The binder covered a largely helical surface of a STAS/SEC14 domain-containing protein from Mesorhizobium, where a stretch rich in charged side chains lay beside a more hydrophobic one. The starting design was an 87-residue minibinder that met this surface with its first and third helices.

Target sequence: MAVFLQRNGALVSLLAEAPADPADGERYVEALGRLSLEQEPFVLLVDIGIEIALSDAQRKAQNLWYKAQREQLEKACRACALVRSAADDNMQRVWQSLFGFPVLVTRSRAEADAFLSGYAPKDYAK

Starting binder sequence: SERDRTILRGMEQLFYIFNDLLDLHEEFKRSGPGERPDFRRRADVLRRRLERLWDEMVVRKGNVPVKDIMNFYYENQAKPVFDDINS

Here is the predicted structure of the unmutated complex.
Amino acid sequence: MAVFLQRNGALVSLLAEAPADPADGERYVEALGRLSLEQEPFVLLVDIGIEIALSDAQRKAQNLWYKAQREQLEKACRACALVRSAADDNMQRVWQSLFGFPVLVTRSRAEADAFLSGYAPKDYAK
Amino acid sequence: SERDRTILRGMEQLFYIFNDLLDLHEEFKRSGPGERPDFRRRADVLRRRLERLWDEMVVRKGNVPVKDIMNFYYENQAKPVFDDINS
């Protein structure tokens, strides 16, 4: 299964489904680049149900993306929810510290959806 | 805010170190056994840079968000690389 980025109204979703694919790391980095191009207000769901194995070059690309694109992302993104099986308070604090918009890290997709609905621009979940 | 800008400046310094570490690790994976002491020495230089950033941001300045970020990135990105090079 592929890592993919999709937009439905004001909801942008970065998703990954089992089974893992060797190209998932490349798709993830490509999706980050595409995400930086979103100019209309949105809320972001990251629901990567499997761990993506990133190469060293891909980890570097992710770090460079954050340095180069964080400010642009903060202009359009109103909130982000990350669904992670290993979600805990420390992960929550780290992810929130990295961005100026509200961030939730949770194990529950239902909790993530509820969180994002509270911050969504008009036409969320059309 | 001013607090967010301070955190982001700390993150920039951290990411410079991590990117250098990841470059070193990529080179290490293509190296032979006879080169390992050199890679261990070079990794030590990067570890000391992380320690200096920790001393500045965490020990001296008491910046809790930077502390949490550094611990997270160390455990998830840096430590596995250091362990691999030193194995």

Structures and outcomes alike were computed rather than measured, with each effect judged by comparing predicted interfaces. Every step made one or more replacements in the baseline, the best binder up to that point.

## Step 1: position 68

Asp68→Met was computed to be unfavorable. The aspartate, on binder helix 3, had formed a salt bridge with target Arg93, which a neutral methionine cannot do. The variant could not be placed reliably on the target, so loss of that charge pair is an inferred cause. Asp68 was retained.

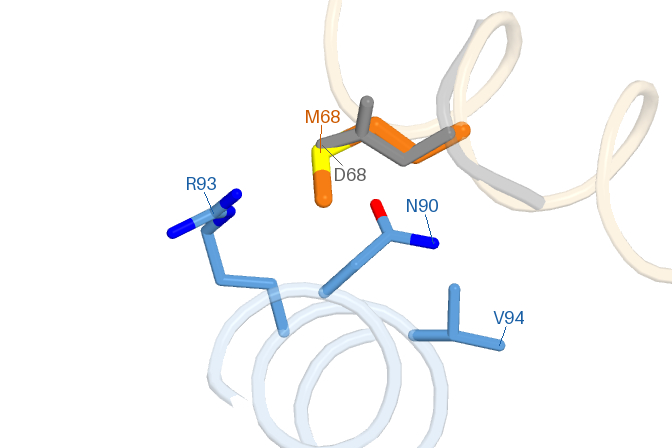
Asp68→Met, with the old side chain in gray, the new one in orange, and target Asn90, Arg93 and Val94 in blue. These views use one predicted model apiece and draw its polar contacts as dashes; the text goes by what most predictions agree on, which may be fewer bonds.

## Step 2: position 72

With Phe72→Ala, predicted binding was sharply reduced. The phenylalanine on helix 3 had rested against target Val94, and the variant had no dependable docking position. Alanine was probably too small to cover this hydrophobic spot, and the baseline stood.

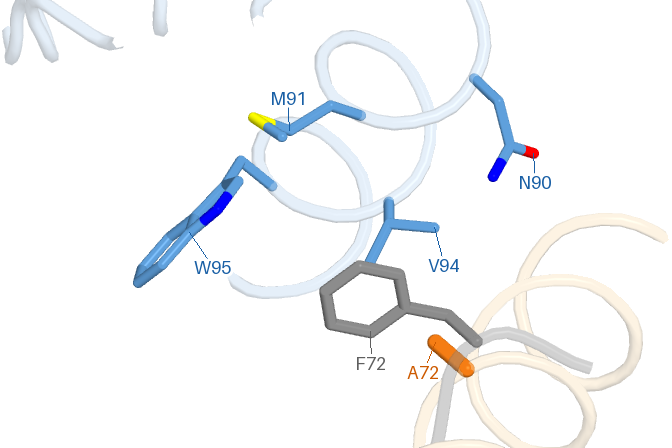
Phe72→Ala beside target Asn90, Met91, Val94 and Trp95.

## Step 3: position 23

Asp23→Leu ranked far lower and was discarded. On helix 1, the aspartate had both lain against target Lys60 and paired with its charge. Leucine could in principle touch the lysine's hydrocarbon stem, but the modelled complex became uncertain, suggesting that the negative charge mattered.

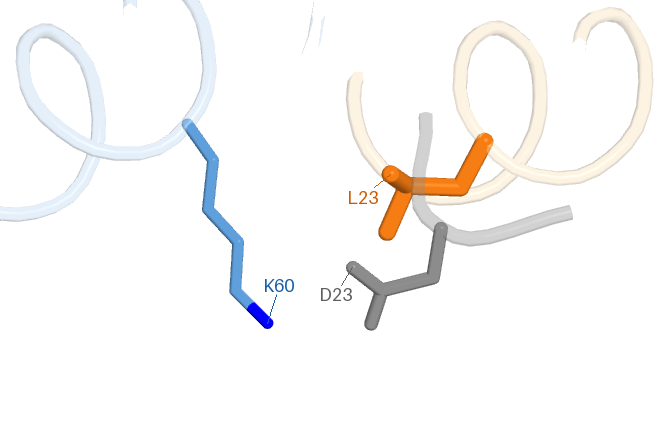
Asp23→Leu beside target Lys60.

## Step 4: position 65

The predicted effect of Pro65→Leu was strongly negative. This helix 3 proline had only grazed target Ser97, so its contacts did not explain why the variant lacked a well-defined placement. Proline restricts the backbone and may have helped to position the helix. It was kept.

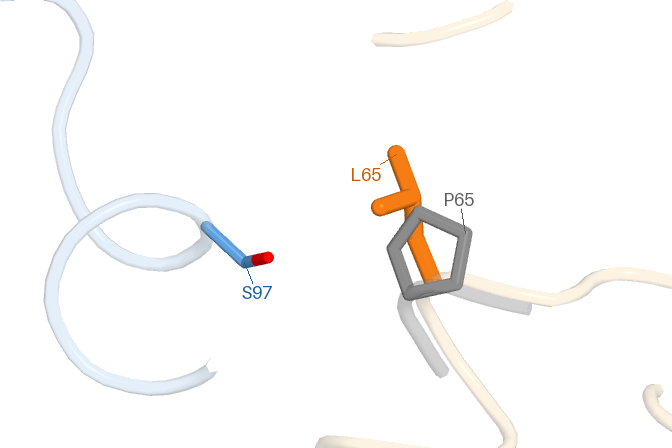
Pro65→Leu near target Ser97.

## Step 5: positions 23 and 65

Asp23→Leu/Pro65→Ile was computed to be highly unfavorable and was set aside. The pair removed the salt bridge to target Lys60 and the proline near target Ser97, and no trustworthy arrangement emerged. Because Asp23→Leu had been very costly alone, the isoleucine's own effect could not be judged.

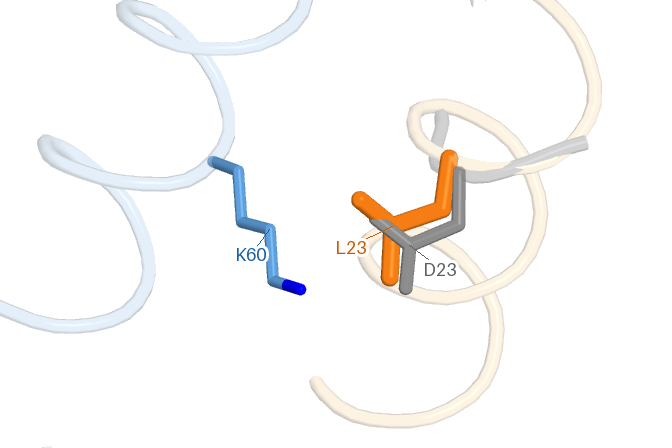
Asp23→Leu beside target Lys60, with the variant superimposed on the earlier design's pose.

## Step 6: position 22

The modelled interface deteriorated severely with Leu22→Lys. The leucine on helix 1 had nestled among target Asp56, Arg59 and Lys60. Although the variant's geometry was unresolved, a lysine there would plausibly give up nonpolar packing and be repelled by the two basic residues, despite the nearby aspartate. Leu22 stayed.

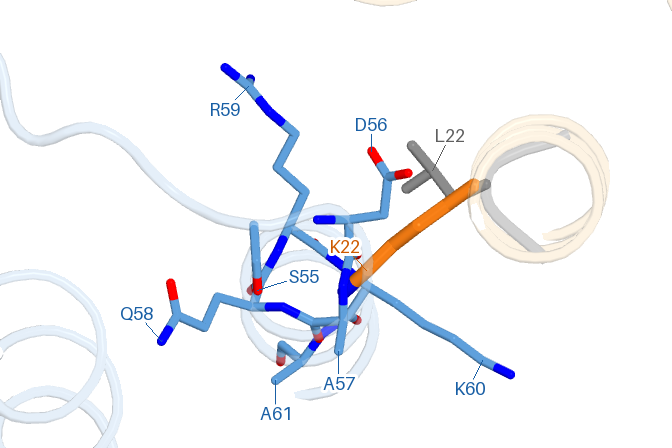
Leu22→Lys, overlaid on the earlier design's pose, with target residues Ser55 through Ala61.

## Step 7: positions 69 and 73

Ile69→Gln/Tyr73→Arg ranked far below the baseline and was dropped. On helix 3, Ile69 had packed against target Ser97, while Tyr73 had lightly brushed target Asn63 and Leu98. The new contacts could not be assigned. More polar side chains may have suited this partly hydrophobic patch poorly, but the two effects were not separated.

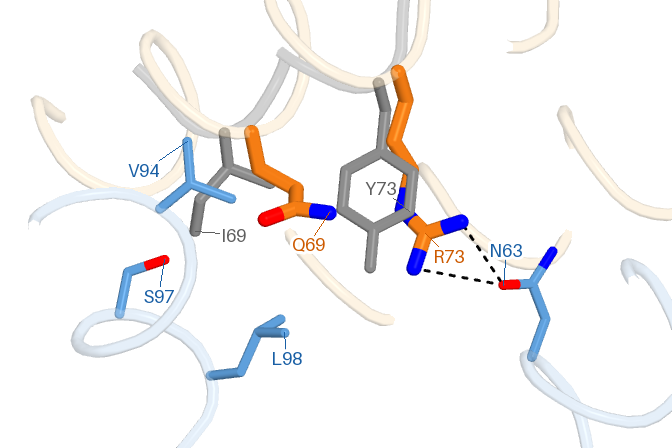
Ile69→Gln/Tyr73→Arg with target Asn63, Val94, Ser97 and Leu98.

## Step 8: position 4

With Asp4→Arg, predicted binding was greatly improved. The aspartate, early in helix 1, had made no consistent contact with the target. Arginine formed a salt bridge with target Glu74, hydrogen-bonded to the backbone of target Ser97 and Leu98, and lay against target Phe99. These gains apparently outweighed its closeness to the like charge of target Arg70, and the variant became the baseline.

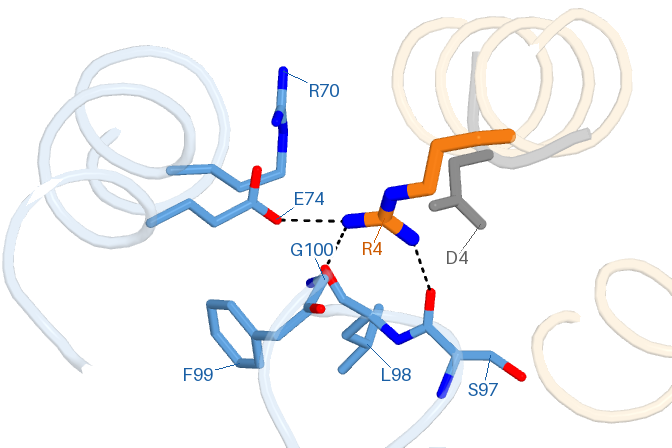
Asp4→Arg with target Arg70, Glu74 and Ser97 through Gly100.

## Step 9: position 4

Arg4→His had a strongly negative predicted effect. Histidine held none of the arginine's contacts with target Glu74, Ser97, Leu98 or Phe99. Like the original aspartate, it probably lacked the reach and the steady positive charge that this site favored. Arg4 was carried forward.

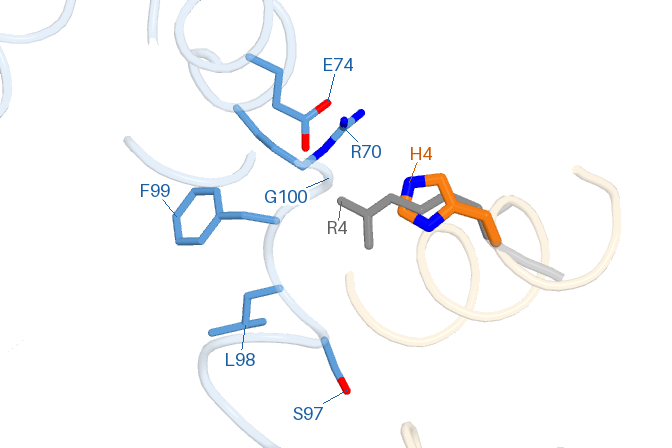
Arg4→His with target Arg70, Glu74 and Ser97 through Gly100.

## Step 10: position 65

Pro65→Leu, now made in the Arg4 baseline, ranked far lower. The proline's contact with target Ser97 had still been marginal, and the variant again could not be docked with confidence. Arg4 did not compensate for whatever structural role the proline played, and the replacement was rejected.

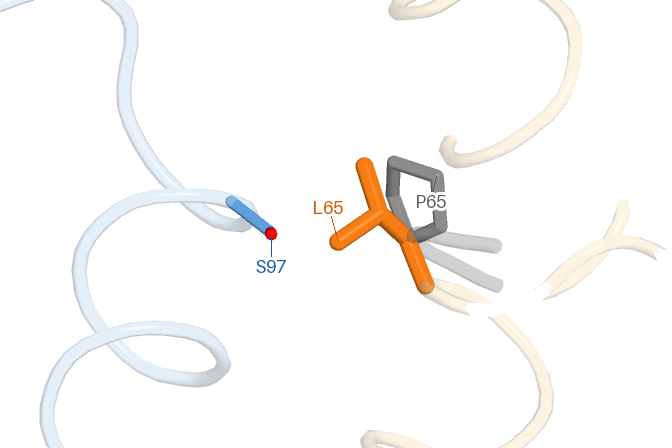
Pro65→Leu near target Ser97.

## Step 11: position 15

Phe15→Leu was computed to be favorable and was adopted. On helix 1, leucine packed against target Asn63 and Tyr66, as phenylalanine had, while binder Ile69 gained a contact with target Leu98. The smaller side chain may have let helix 3 settle closer while preserving the local packing.

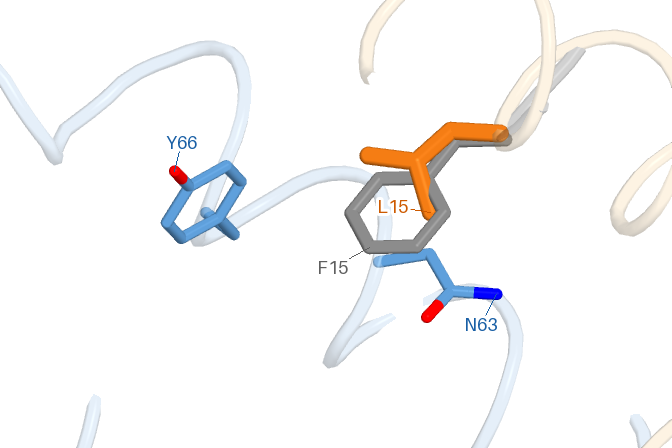
Phe15→Leu beside target Asn63 and Tyr66.

## Step 12: positions 26 and 68

Glu26→Lys/Asp68→Gln reduced predicted binding greatly and was not kept. Glu26 on helix 1 had touched the like-charged target Asp56, so lysine might have seemed a better partner, but glutamine could not preserve the salt bridge to target Arg93. The complex was too uncertain to interpret. Loss of that bridge would fit step 1, although the lysine may also have contributed.

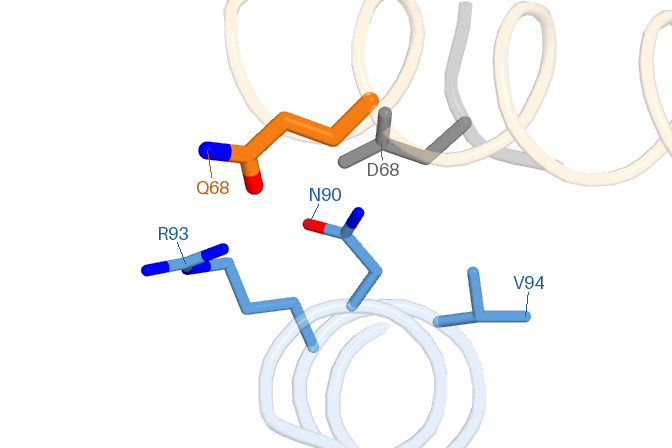
Asp68→Gln with target Asn90, Arg93 and Val94.

## Step 13: position 11

With Met11→Tyr, the modelled interface deteriorated markedly. Tyrosine on helix 1 touched target Tyr66 and Leu98, just as methionine had, but binder Leu15 lost its contact with target Tyr66. The rigid, bulkier ring probably crowded the site and disturbed its neighbor's packing. The baseline was left as it was.

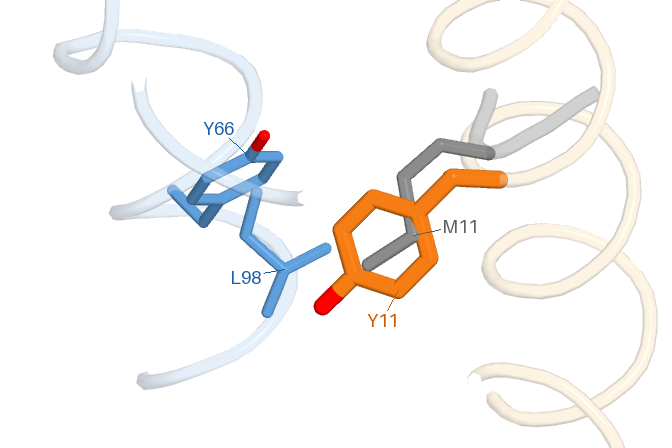
Met11→Tyr beside target Tyr66 and Leu98.

## Step 14: position 16

The predicted effect of Tyr16→Asp was positive. The tyrosine on helix 1 had leaned on target Lys67, whereas aspartate formed a salt bridge with it. Charge pairing appeared to suit this lysine better than aromatic packing, and Asp16 joined the baseline.

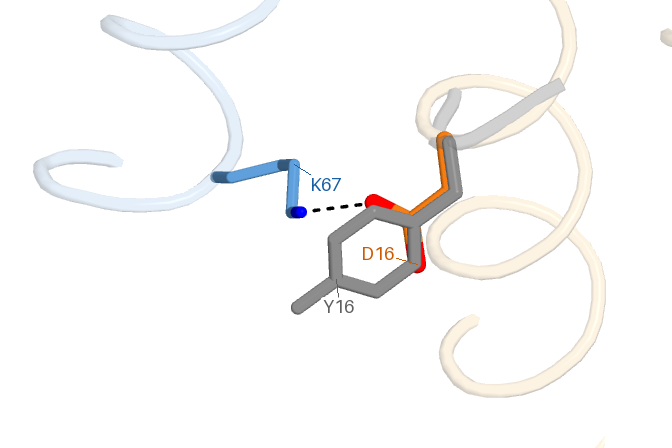
Tyr16→Asp beside target Lys67.

## Step 15: positions 11 and 18

Met11→Ala/Phe18→Val ranked higher, and both helix 1 replacements were carried forward. Methionine had packed against target Tyr66 and Leu98, whereas alanine only skimmed the latter. Position 18 remained at the fringe of target Asn63. Meanwhile, Gln77 on binder helix 3 gained packing against target Arg59 and a hydrogen bond to target Asn63. Reduced bulk may have allowed a closer approach, though neither replacement could be credited alone.

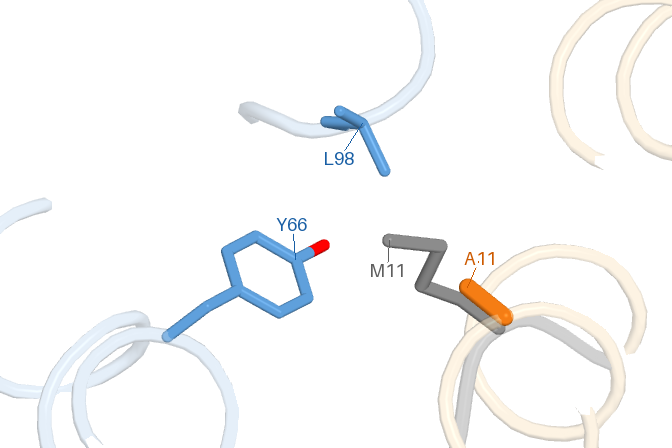
Met11→Ala beside target Tyr66 and Leu98.

## Step 16: position 77

Gln77→Tyr left predicted binding essentially unchanged. Tyrosine maintained the packing against target Arg59 and hydrogen-bonded to target Gln62 instead of Asn63. One polar contact seemingly substituted for the other, and the baseline kept Gln77.

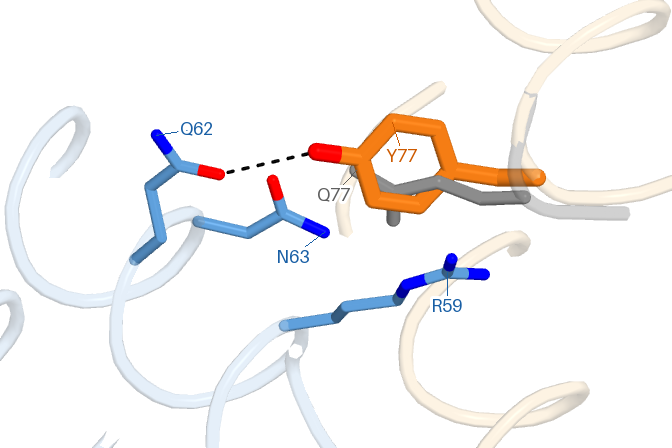
Gln77→Tyr with target Arg59, Gln62 and Asn63.

## Step 17: position 73

Tyr73→Gln was computed to be about neutral and was not adopted. The tyrosine's faint contacts with target Asn63 and Leu98 disappeared, as did the packing of binder Gln77 against target Arg59, at no evident cost. The ring thus seemed dispensable in this baseline, although that did not establish whether arginine had been tolerated in step 7.

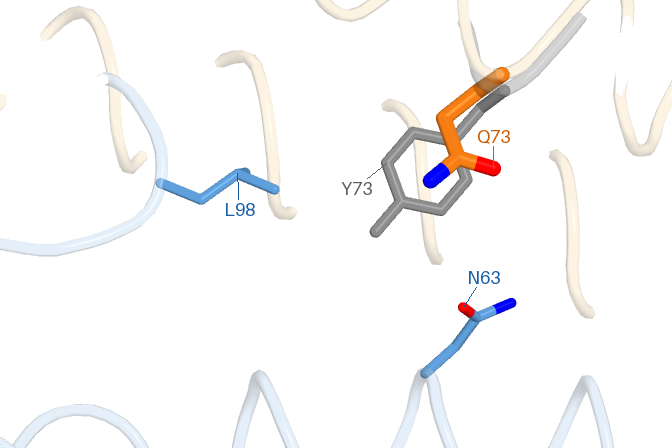
Tyr73→Gln near target Asn63 and Leu98.

## The resulting design

The best design was that of step 15, carrying Asp4→Arg/Met11→Ala/Phe15→Leu/Tyr16→Asp/Phe18→Val. It ranked far higher than the start, and its interface was predicted with confidence.

Final binder sequence: SERRRTILRGAEQLLDIVNDLLDLHEEFKRSGPGERPDFRRRADVLRRRLERLWDEMVVRKGNVPVKDIMNFYYENQAKPVFDDINS

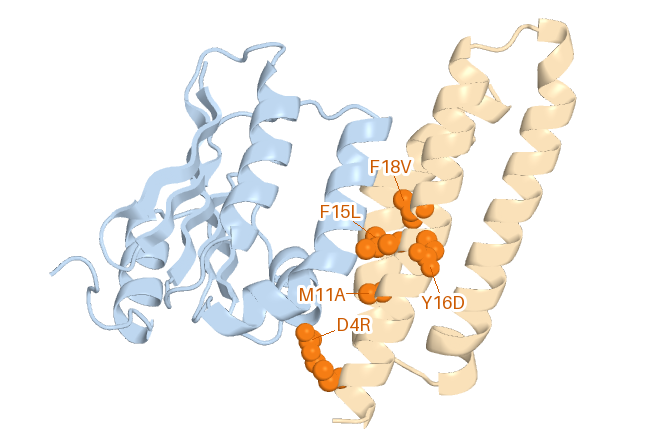
The whole final complex, with the target in pale blue, the binder in pale orange and the side chains that differ from the start as orange spheres.

## What the predictions favored

Along binder helix 1, the predictions favored charges complementary to the target: a long, basic arginine at position 4, reaching target Glu74 and the backbone around Ser97, and aspartates at 16 and 23, facing target Lys67 and Lys60. Leucines at 15 and 22 supplied nonpolar packing. Binder Asn19 hydrogen-bonded to target Asn63, and binder His25 and Lys29 engaged target Asp56, but these positions were never varied.

On binder helix 3, the preferred residues were an acidic Asp68 opposite target Arg93, a large hydrophobic Phe72 against target Val94, and Pro65, presumably for backbone shape. Binder Ile69 covered target Ser97 and Leu98, though it was replaced only in a pair. Positions 73 and 77 each tolerated an exchange between tyrosine and glutamine.

Bulk was not always rewarded, since leucine outranked phenylalanine at binder position 15 and smaller residues at 11 and 18 were jointly favorable. By these predictions, the changes to avoid were removing the acids at 23 or 68, shortening Arg4 or Phe72, putting a positive charge at 22, exchanging Pro65 for leucine, and placing a large ring at 11.